# An antibody Fv against a DUF4258 domain-containing protein from Micromonosporaceae

Target, the DUF4258 domain-containing protein: MPELWPEGTEWDDGNFGHATAHGISADEIDQVIANGPVYRRNKRGRSADYLALGTTDGGRRVVVAVEWRPATRRVRPITAWEEGQ

Starting antibody Fv, VH and VL, each numbered sequentially from its first residue: VH: DVQLQESGPSLVKPSQTLSLTCSVTGDSVENGEWSWIRKFPGNRLEYMGYVYYDGDIDYNPSLKSRISITRDTSKNQYYLDLNSVTTEDTATYYCANLFYGYWGQGTLVTVSA VL: DIVLTQSPATLSVTPGNSVSLSCRASQSVDDDLHWYQQKSHESPRLLIKFATQSLSGIPSRFSGSGSGTDFTLSINSVETEDFGMYFCQQDDSYIDTFGGGTKLEIK

Every structure, contact and binding outcome described here was computed by a structure prediction model; none was measured in the laboratory.

## Trial 1: VH F99V + VL D92Y

Predicted binding by the F99V + D92Y variant trailed that of the template, the best design so far, which at this point was the starting Fv. In the template, VH F99 in CDR-H3 packed on target R40, L51 and L53, while VL D92 in CDR-L3 had no steady contact with the target. Neither new side chain was placed confidently enough for its contacts to be read. A likely contributor is the smaller size of valine, which offers less surface than phenylalanine to the target's L51 and L53. The tyrosine's share in the loss cannot be separated. The template stayed as it was.

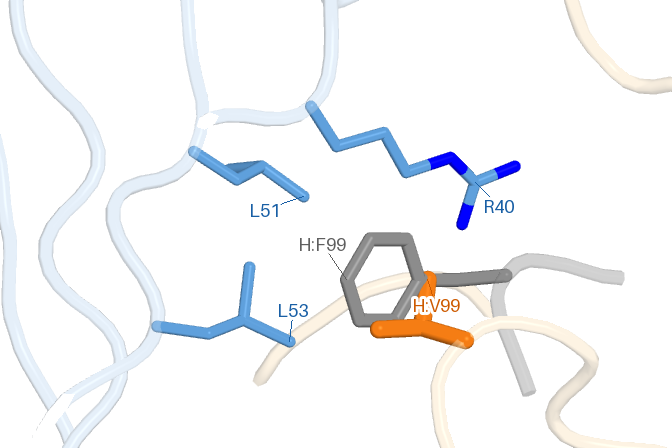
VH F99V in close-up, with the old side chain in gray, the new one in orange and target residues R40, L51 and L53 in blue. In every panel, a dashed line is a polar contact in that particular model; only those that persist from model to model count as bonds in the text.

## Trial 2: VH D56S + VL Y94R

For the D56S + Y94R variant, the predicted strength of binding grew by a large margin. VH D56, in CDR-H2, had only grazed target R46; S56 made a hydrogen bond to it. VL Y94, in CDR-L3, had no steady contact, whereas R94 hydrogen-bonded to the backbone of target R44 but sat close to R46, another positive charge. Elsewhere, VH Y50 gained a hydrogen bond to R46, and VH Y52 both packed on and hydrogen-bonded to N42. The gain may reflect this wider set of polar contacts around R46, though the two substitutions cannot be credited separately. Both were carried forward into a new template.

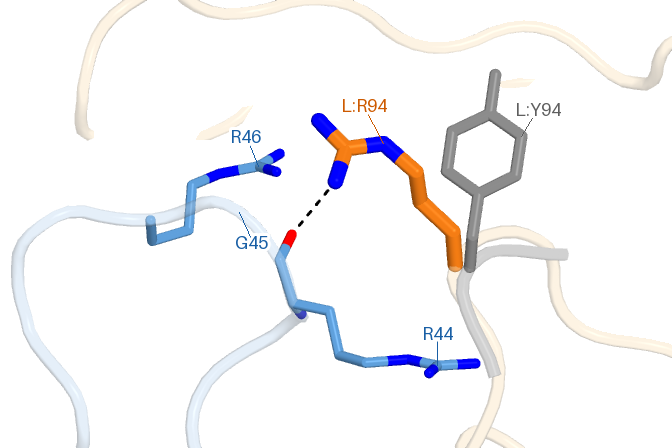
VL Y94R in close-up, with the old binder laid onto the new pose, beside target residues R44, G45 and R46.

## Trial 3: VL D32Y + VL R94S

The verdict on D32Y + R94S was improved predicted binding, by a clear margin. VL D32, in CDR-L1, had made no steady contact with the target. Y32 packed on target R41 and hydrogen-bonded to its backbone. At VL 94, serine gave up the arginine's hydrogen bond to R44 and made only slight contact with K43, but it also removed the positive charge near R46. A salt bridge between VL D96 and target K43 was lost. A plausible reading is that an aromatic ring on R41, together with relief from like charge, outweighed those losses; which mattered more is unknown. Both substitutions joined the template.

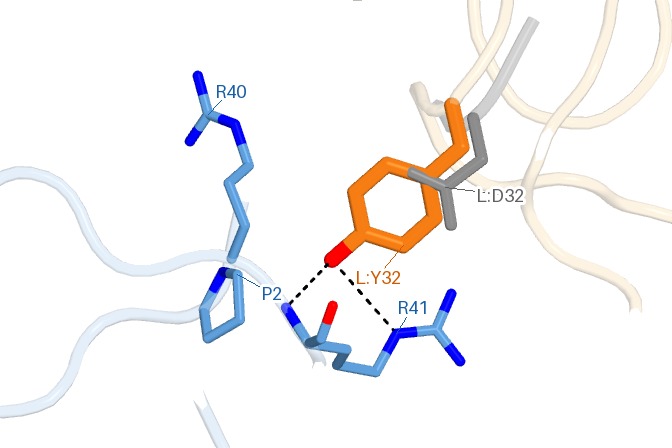
VL D32Y in close-up, with target residues P2, R40 and R41.

## Trial 4: VH G32N + VH Y100S

Predicted binding by the G32N + Y100S variant trailed that of the template by a large margin. VH G32, in CDR-H1, had only brushed target W81, and N32 packed on it. In CDR-H3, VH Y100 had packed on target E83, where S100 made a hydrogen bond instead. VH F99 gained packing on L51 and V63, but three contacts disappeared: VH D27 with G84, VH E33 packing on K43, and VL Y32 packing on R41. Serine's small side chain probably could not replace the broad surface of tyrosine, although N32 may have contributed to the loss. The template did not change.

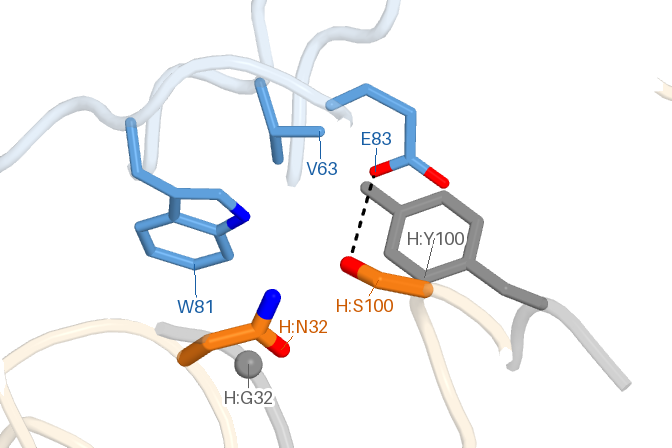
VH Y100S and VH G32N in close-up, with target residues V63, W81 and E83.

## Trial 5: VH G32N + VL D92Y

For the G32N + D92Y variant, the predicted strength of binding shrank greatly. In the current template VL D92 formed a salt bridge with target R41, a contact absent from the starting design, and VH G32 still only brushed W81. The model placed neither new side chain with confidence, so their contacts cannot be compared. Tyrosine carries no negative charge to pair with R41, which may account for part of the loss. The template was retained.

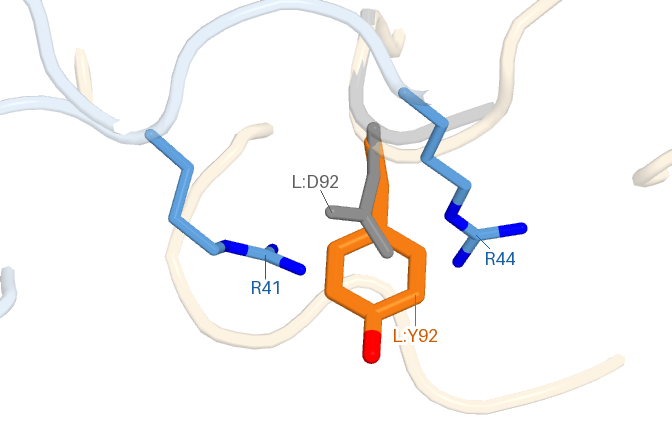
VL D92Y in close-up, with the variant laid onto the earlier design's pose, beside target residues R41 and R44.

## Trial 6: VH N31T + VL D92Y

The verdict on N31T + D92Y was reduced predicted binding, by a clear margin. VH N31, in CDR-H1, had packed on target W81; T31 kept that contact and added H22. VL Y92, by contrast, made no steady contact in place of the aspartate's salt bridge with R41. Two neighbors also let go of R41: VL D30 lost its salt bridge and VL Y32 its packing. VH Y100 gained a hydrogen bond to W81 and VH Y102 packed on G84, while VH D27 lost G84. The missing negative charge opposite R41 is the likelier weakness, since threonine held its ground, but the pairing leaves this unproven. The template stood.

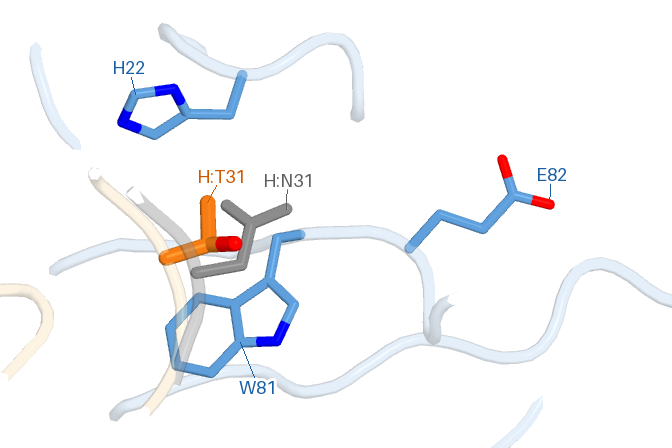
VH N31T in close-up, with target residues H22, W81 and E82.

## Trial 7: VH Y52D + VH Y100S

Predicted binding by the Y52D + Y100S variant trailed that of the template, plainly though not drastically. VH Y52, in CDR-H2, had packed on target N42, K43 and R46 and hydrogen-bonded to N42. D52 kept only R46, now with a salt bridge. VH S100 merely grazed Q85, and the tyrosine's packing on E83 was gone. The whole pose shifted: VH E33 formed a salt bridge with R46, VH E30 packed on H22 and VH Y50 on R46, while VH D1, V2 and D27 lost their contacts at Q85 and G84. Added charge pairing with R46 apparently did not repay the loss of two large aromatic side chains. The template was kept.

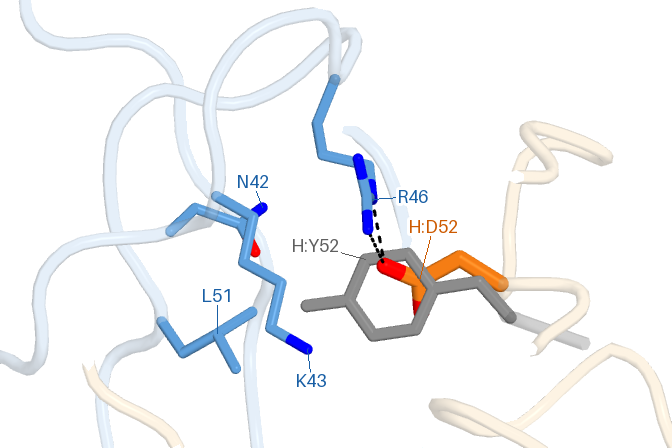
VH Y52D in close-up, with target residues N42, K43, R46 and L51.

## Trial 8: VH N31T + VH Y100D

For the N31T + Y100D variant, the predicted strength of binding shrank by a large margin. VH T31 again packed on both H22 and W81. VH D100 packed on target G84 and hydrogen-bonded to its backbone, but lay close to E83, which is also negative. The pose moved, bringing VH E33 into a salt bridge with R44 and VH Y50 against the same residue, at the cost of the VH D1, V2 and D27 contacts with Q85 and G84. Repulsion between D100 and E83 is a reasonable suspect. The template remained in place.

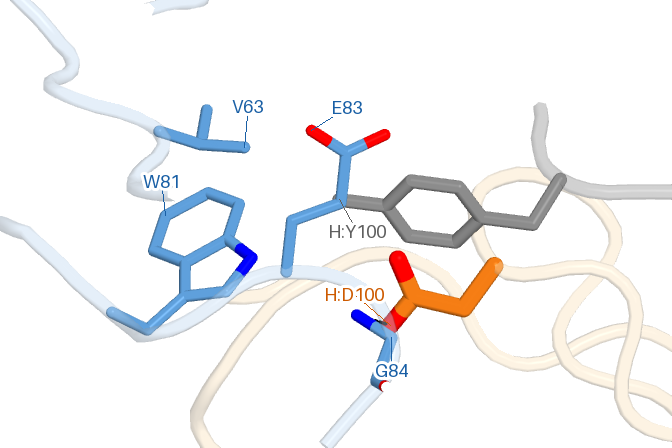
VH Y100D in close-up, with target residues V63, W81, E83 and G84.

## Trial 9: VH Y50W + VH Y53E

The verdict on Y50W + Y53E was greatly reduced predicted binding. Both positions lie in CDR-H2. In the template, VH Y50 packed on target K43 and hydrogen-bonded to R46, while VH Y53 packed on A65, T79 and W81 and hydrogen-bonded to N42. Neither replacement was positioned reliably, so no new contacts can be described. Glutamate's charge suits the largely nonpolar surroundings of position 53 poorly, which may be part of the explanation. The effect of tryptophan at 50 remains open. The template was unaltered.

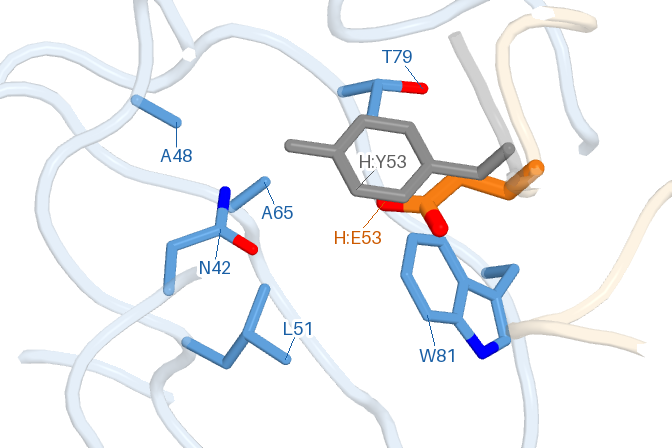
VH Y53E in close-up, with the variant laid onto the earlier design's pose, beside target residues N42, A48, L51, A65, T79 and W81.

## Trial 10: VH E30D + VH E33D

Predicted binding by the E30D + E33D variant trailed that of the template by a wide margin. Both residues belong to CDR-H1. VH 30 touched target H22 only lightly before and after. VH E33 had packed on K43 and formed a salt bridge with it, whereas D33 scarcely reached it. VH D54 exchanged its salt bridge with R46 for a hydrogen bond to S47, and the contacts of VH D1 with Q85 and D27 with G84 were lost. New contacts from VH N31 to H22 and from VH Y53 to the backbone of A48 did not compensate. Aspartate has the same charge as glutamate but a shorter side chain, which probably explains the weakened hold on K43. The template carried on.

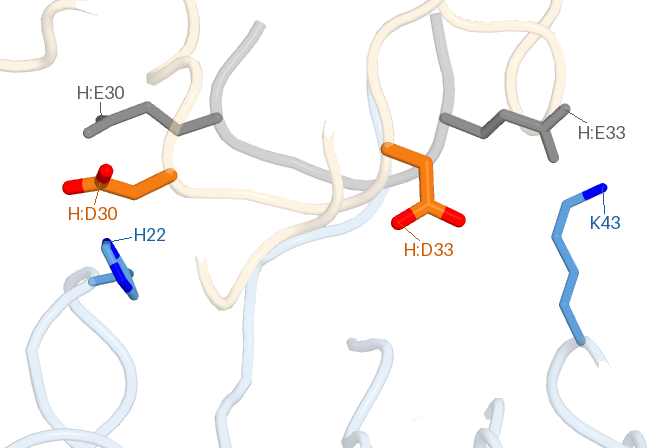
VH E33D and VH E30D in close-up, with target residues H22 and K43.

## Trial 11: VH Y53E + VH S56A

For the Y53E + S56A variant, the predicted strength of binding shrank severely. VH E53 formed a salt bridge with target R46 and still packed on T79 and W81, but lost A65 and the hydrogen bond to N42. VH A56 made no steady contact, where S56 had hydrogen-bonded to R46. Nearby, VH Y50 lost its hydrogen bond to R46, and VH Y52 lost N42 altogether. VH F99 gained L51, and VL D96 regained its salt bridge with K43. Alanine cannot hydrogen-bond through its side chain, and glutamate lacks an aromatic ring; both changes may have hurt. The template was preserved.

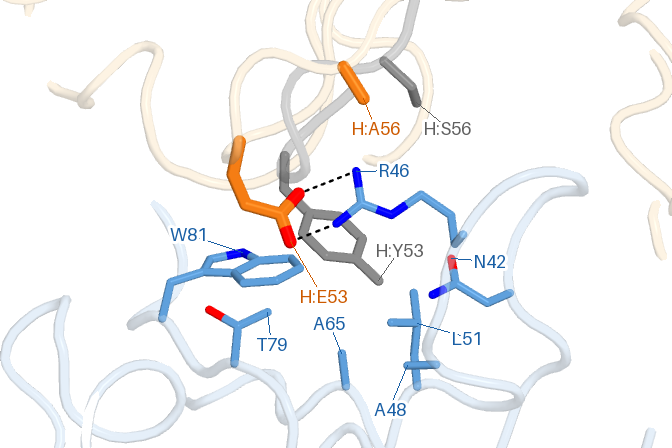
VH Y53E and VH S56A in close-up, with target residues N42, R46, A48, L51, A65, T79 and W81.

## Trial 12: VH D54N + VL D92N

The verdict on D54N + D92N was strongly reduced predicted binding. VH D54, in CDR-H2, had formed a salt bridge with target R46; N54 only skimmed S47. VL D92 had paired with R41 through charge, and N92 kept a hydrogen bond there. VL D96 formed a salt bridge with K43 and VH Y100 a hydrogen bond to W81, but VH E33 and Y52 stopped packing on K43, and VH D1 lost Q85. Asparagine is close to aspartate in size but neutral, so lost charge pairing with the two arginines is the natural inference. The template was not updated.

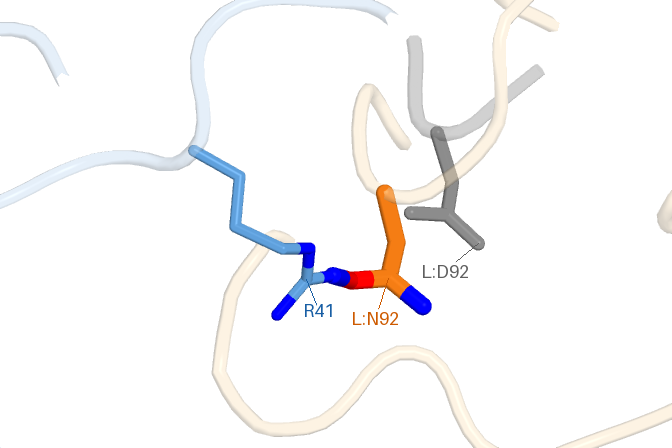
VL D92N in close-up, with target residue R41.

## Trial 13: VH N31V + VH S56D

Predicted binding by the N31V + S56D variant trailed that of the template by a clear margin. VH V31 packed on target H22 as well as W81, and VH D56 packed on R46 and formed a salt bridge with it. VH E30 gained H22, VH Y100 a hydrogen bond to W81, and VH Y102 packing on G84. Against this, VH D1 lost Q85, VH D27 lost G84, and VL D31 lost its hydrogen bond to the backbone of M1. The contacts at the two substituted positions looked richer, so they do not explain the result. The template held.

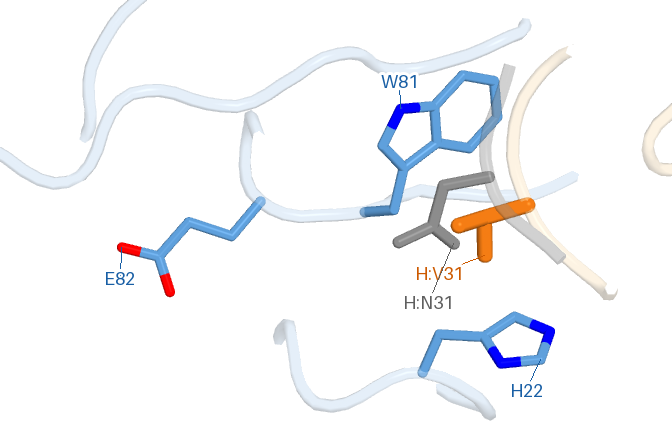
VH N31V in close-up, with target residues H22, W81 and E82.

## Trial 14: VH Y50L + VH Y102P

For the Y50L + Y102P variant, the predicted strength of binding shrank by a large margin. VH L50 had no steady contact, so the tyrosine's packing on target K43 and hydrogen bond to R46 both vanished. In CDR-H3, VH Y102 had barely met G84, and P102 did not meet the target steadily. Gains by VH E30 at H22, F99 at L51 and Y100 at W81 were set against losses by VH D1 at Q85, D27 at G84 and E33 at K43. Leucine has neither an aromatic ring nor a polar group to offer the basic residues, a probable factor. The template persisted.

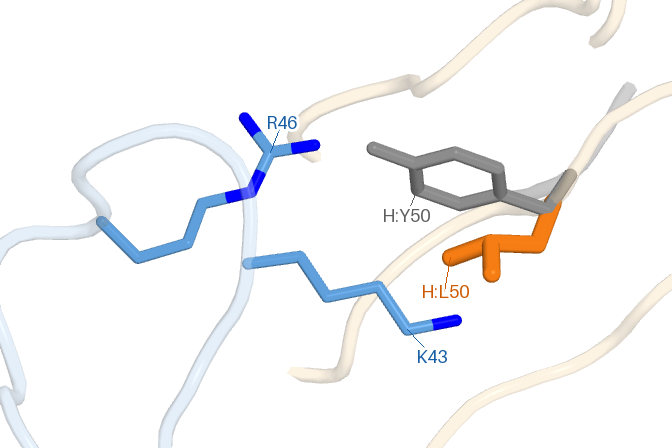
VH Y50L in close-up, with target residues K43 and R46.

## Trial 15: VH D54S + VH S56R

The verdict on D54S + S56R was greatly reduced predicted binding. In the template, VH D54 formed a salt bridge with target R46, and VH S56 hydrogen-bonded to the same residue. Neither new side chain was placed with confidence. The exchange removes a negative charge and adds a positive one in a region facing R46, so weaker electrostatic attraction is a fair inference. The template was left unchanged.

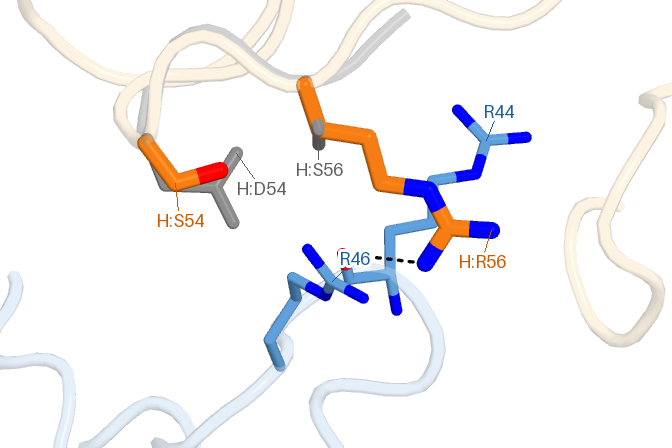
VH S56R and VH D54S in close-up, with target residues R44 and R46.

## The final design

The best design was the one formed in trial 3. It differs from the starting Fv by VH D56S, VL D32Y and VL Y94S, and its predicted binding was far better. The model was moderately confident in its interface.

Final Fv, VH and VL: VH: DVQLQESGPSLVKPSQTLSLTCSVTGDSVENGEWSWIRKFPGNRLEYMGYVYYDGSIDYNPSLKSRISITRDTSKNQYYLDLNSVTTEDTATYYCANLFYGYWGQGTLVTVSA VL: DIVLTQSPATLSVTPGNSVSLSCRASQSVDDYLHWYQQKSHESPRLLIKFATQSLSGIPSRFSGSGSGTDFTLSINSVETEDFGMYFCQQDDSSIDTFGGGTKLEIK

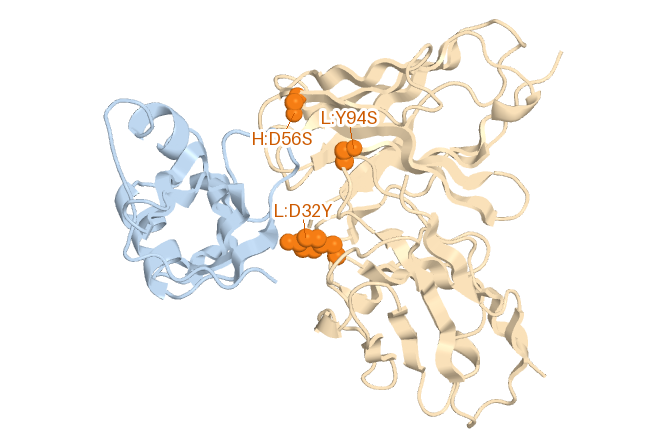
The whole final complex, with the target in pale blue, the binder in pale orange and the side chains that differ from the start as orange spheres.

## What this target wants from a binder

The predictions favor a binder that meets a strongly basic surface with well-placed acids and broad aromatic side chains. Every trial changed two residues, so each lesson about a single position is provisional.

In CDR-H2, tyrosines at VH 50, 52 and 53 appear to carry much of the interface, spanning target N42, K43, R46 and the patch formed by A65, T79 and W81. Every replacement tried there accompanied a loss. In CDR-H3, the predictions favor phenylalanine at VH 99 against L53 and tyrosine at VH 100 against E83; serine and aspartate at 100 both fell short.

Acids appear to matter at VH 33 facing K43, VH 54 facing R46 and VL 92 facing R41. Shortening the first, or neutralizing either of the others, coincided with weaker predicted binding. More negative charge was not automatically better, however: new acids at VH 52, 53 and 56 each formed a salt bridge with R46, yet none of those variants gained. At VH 56, serine is favored over the aspartate, alanine and arginine tried.

In the light chain, tyrosine at VL 32 suits R41, and serine at VL 94 seems preferable to arginine, though serine was never compared directly with the original tyrosine. VH 31 is less clear: threonine and valine kept contact with W81, but only in variants that lost overall. Glycine at VH 32 is best left alone, since asparagine appeared only in large losses.

The things to avoid are positive charge facing the arginines, negative charge beside E83, and trading an aromatic side chain in CDR-H2 for one more salt bridge.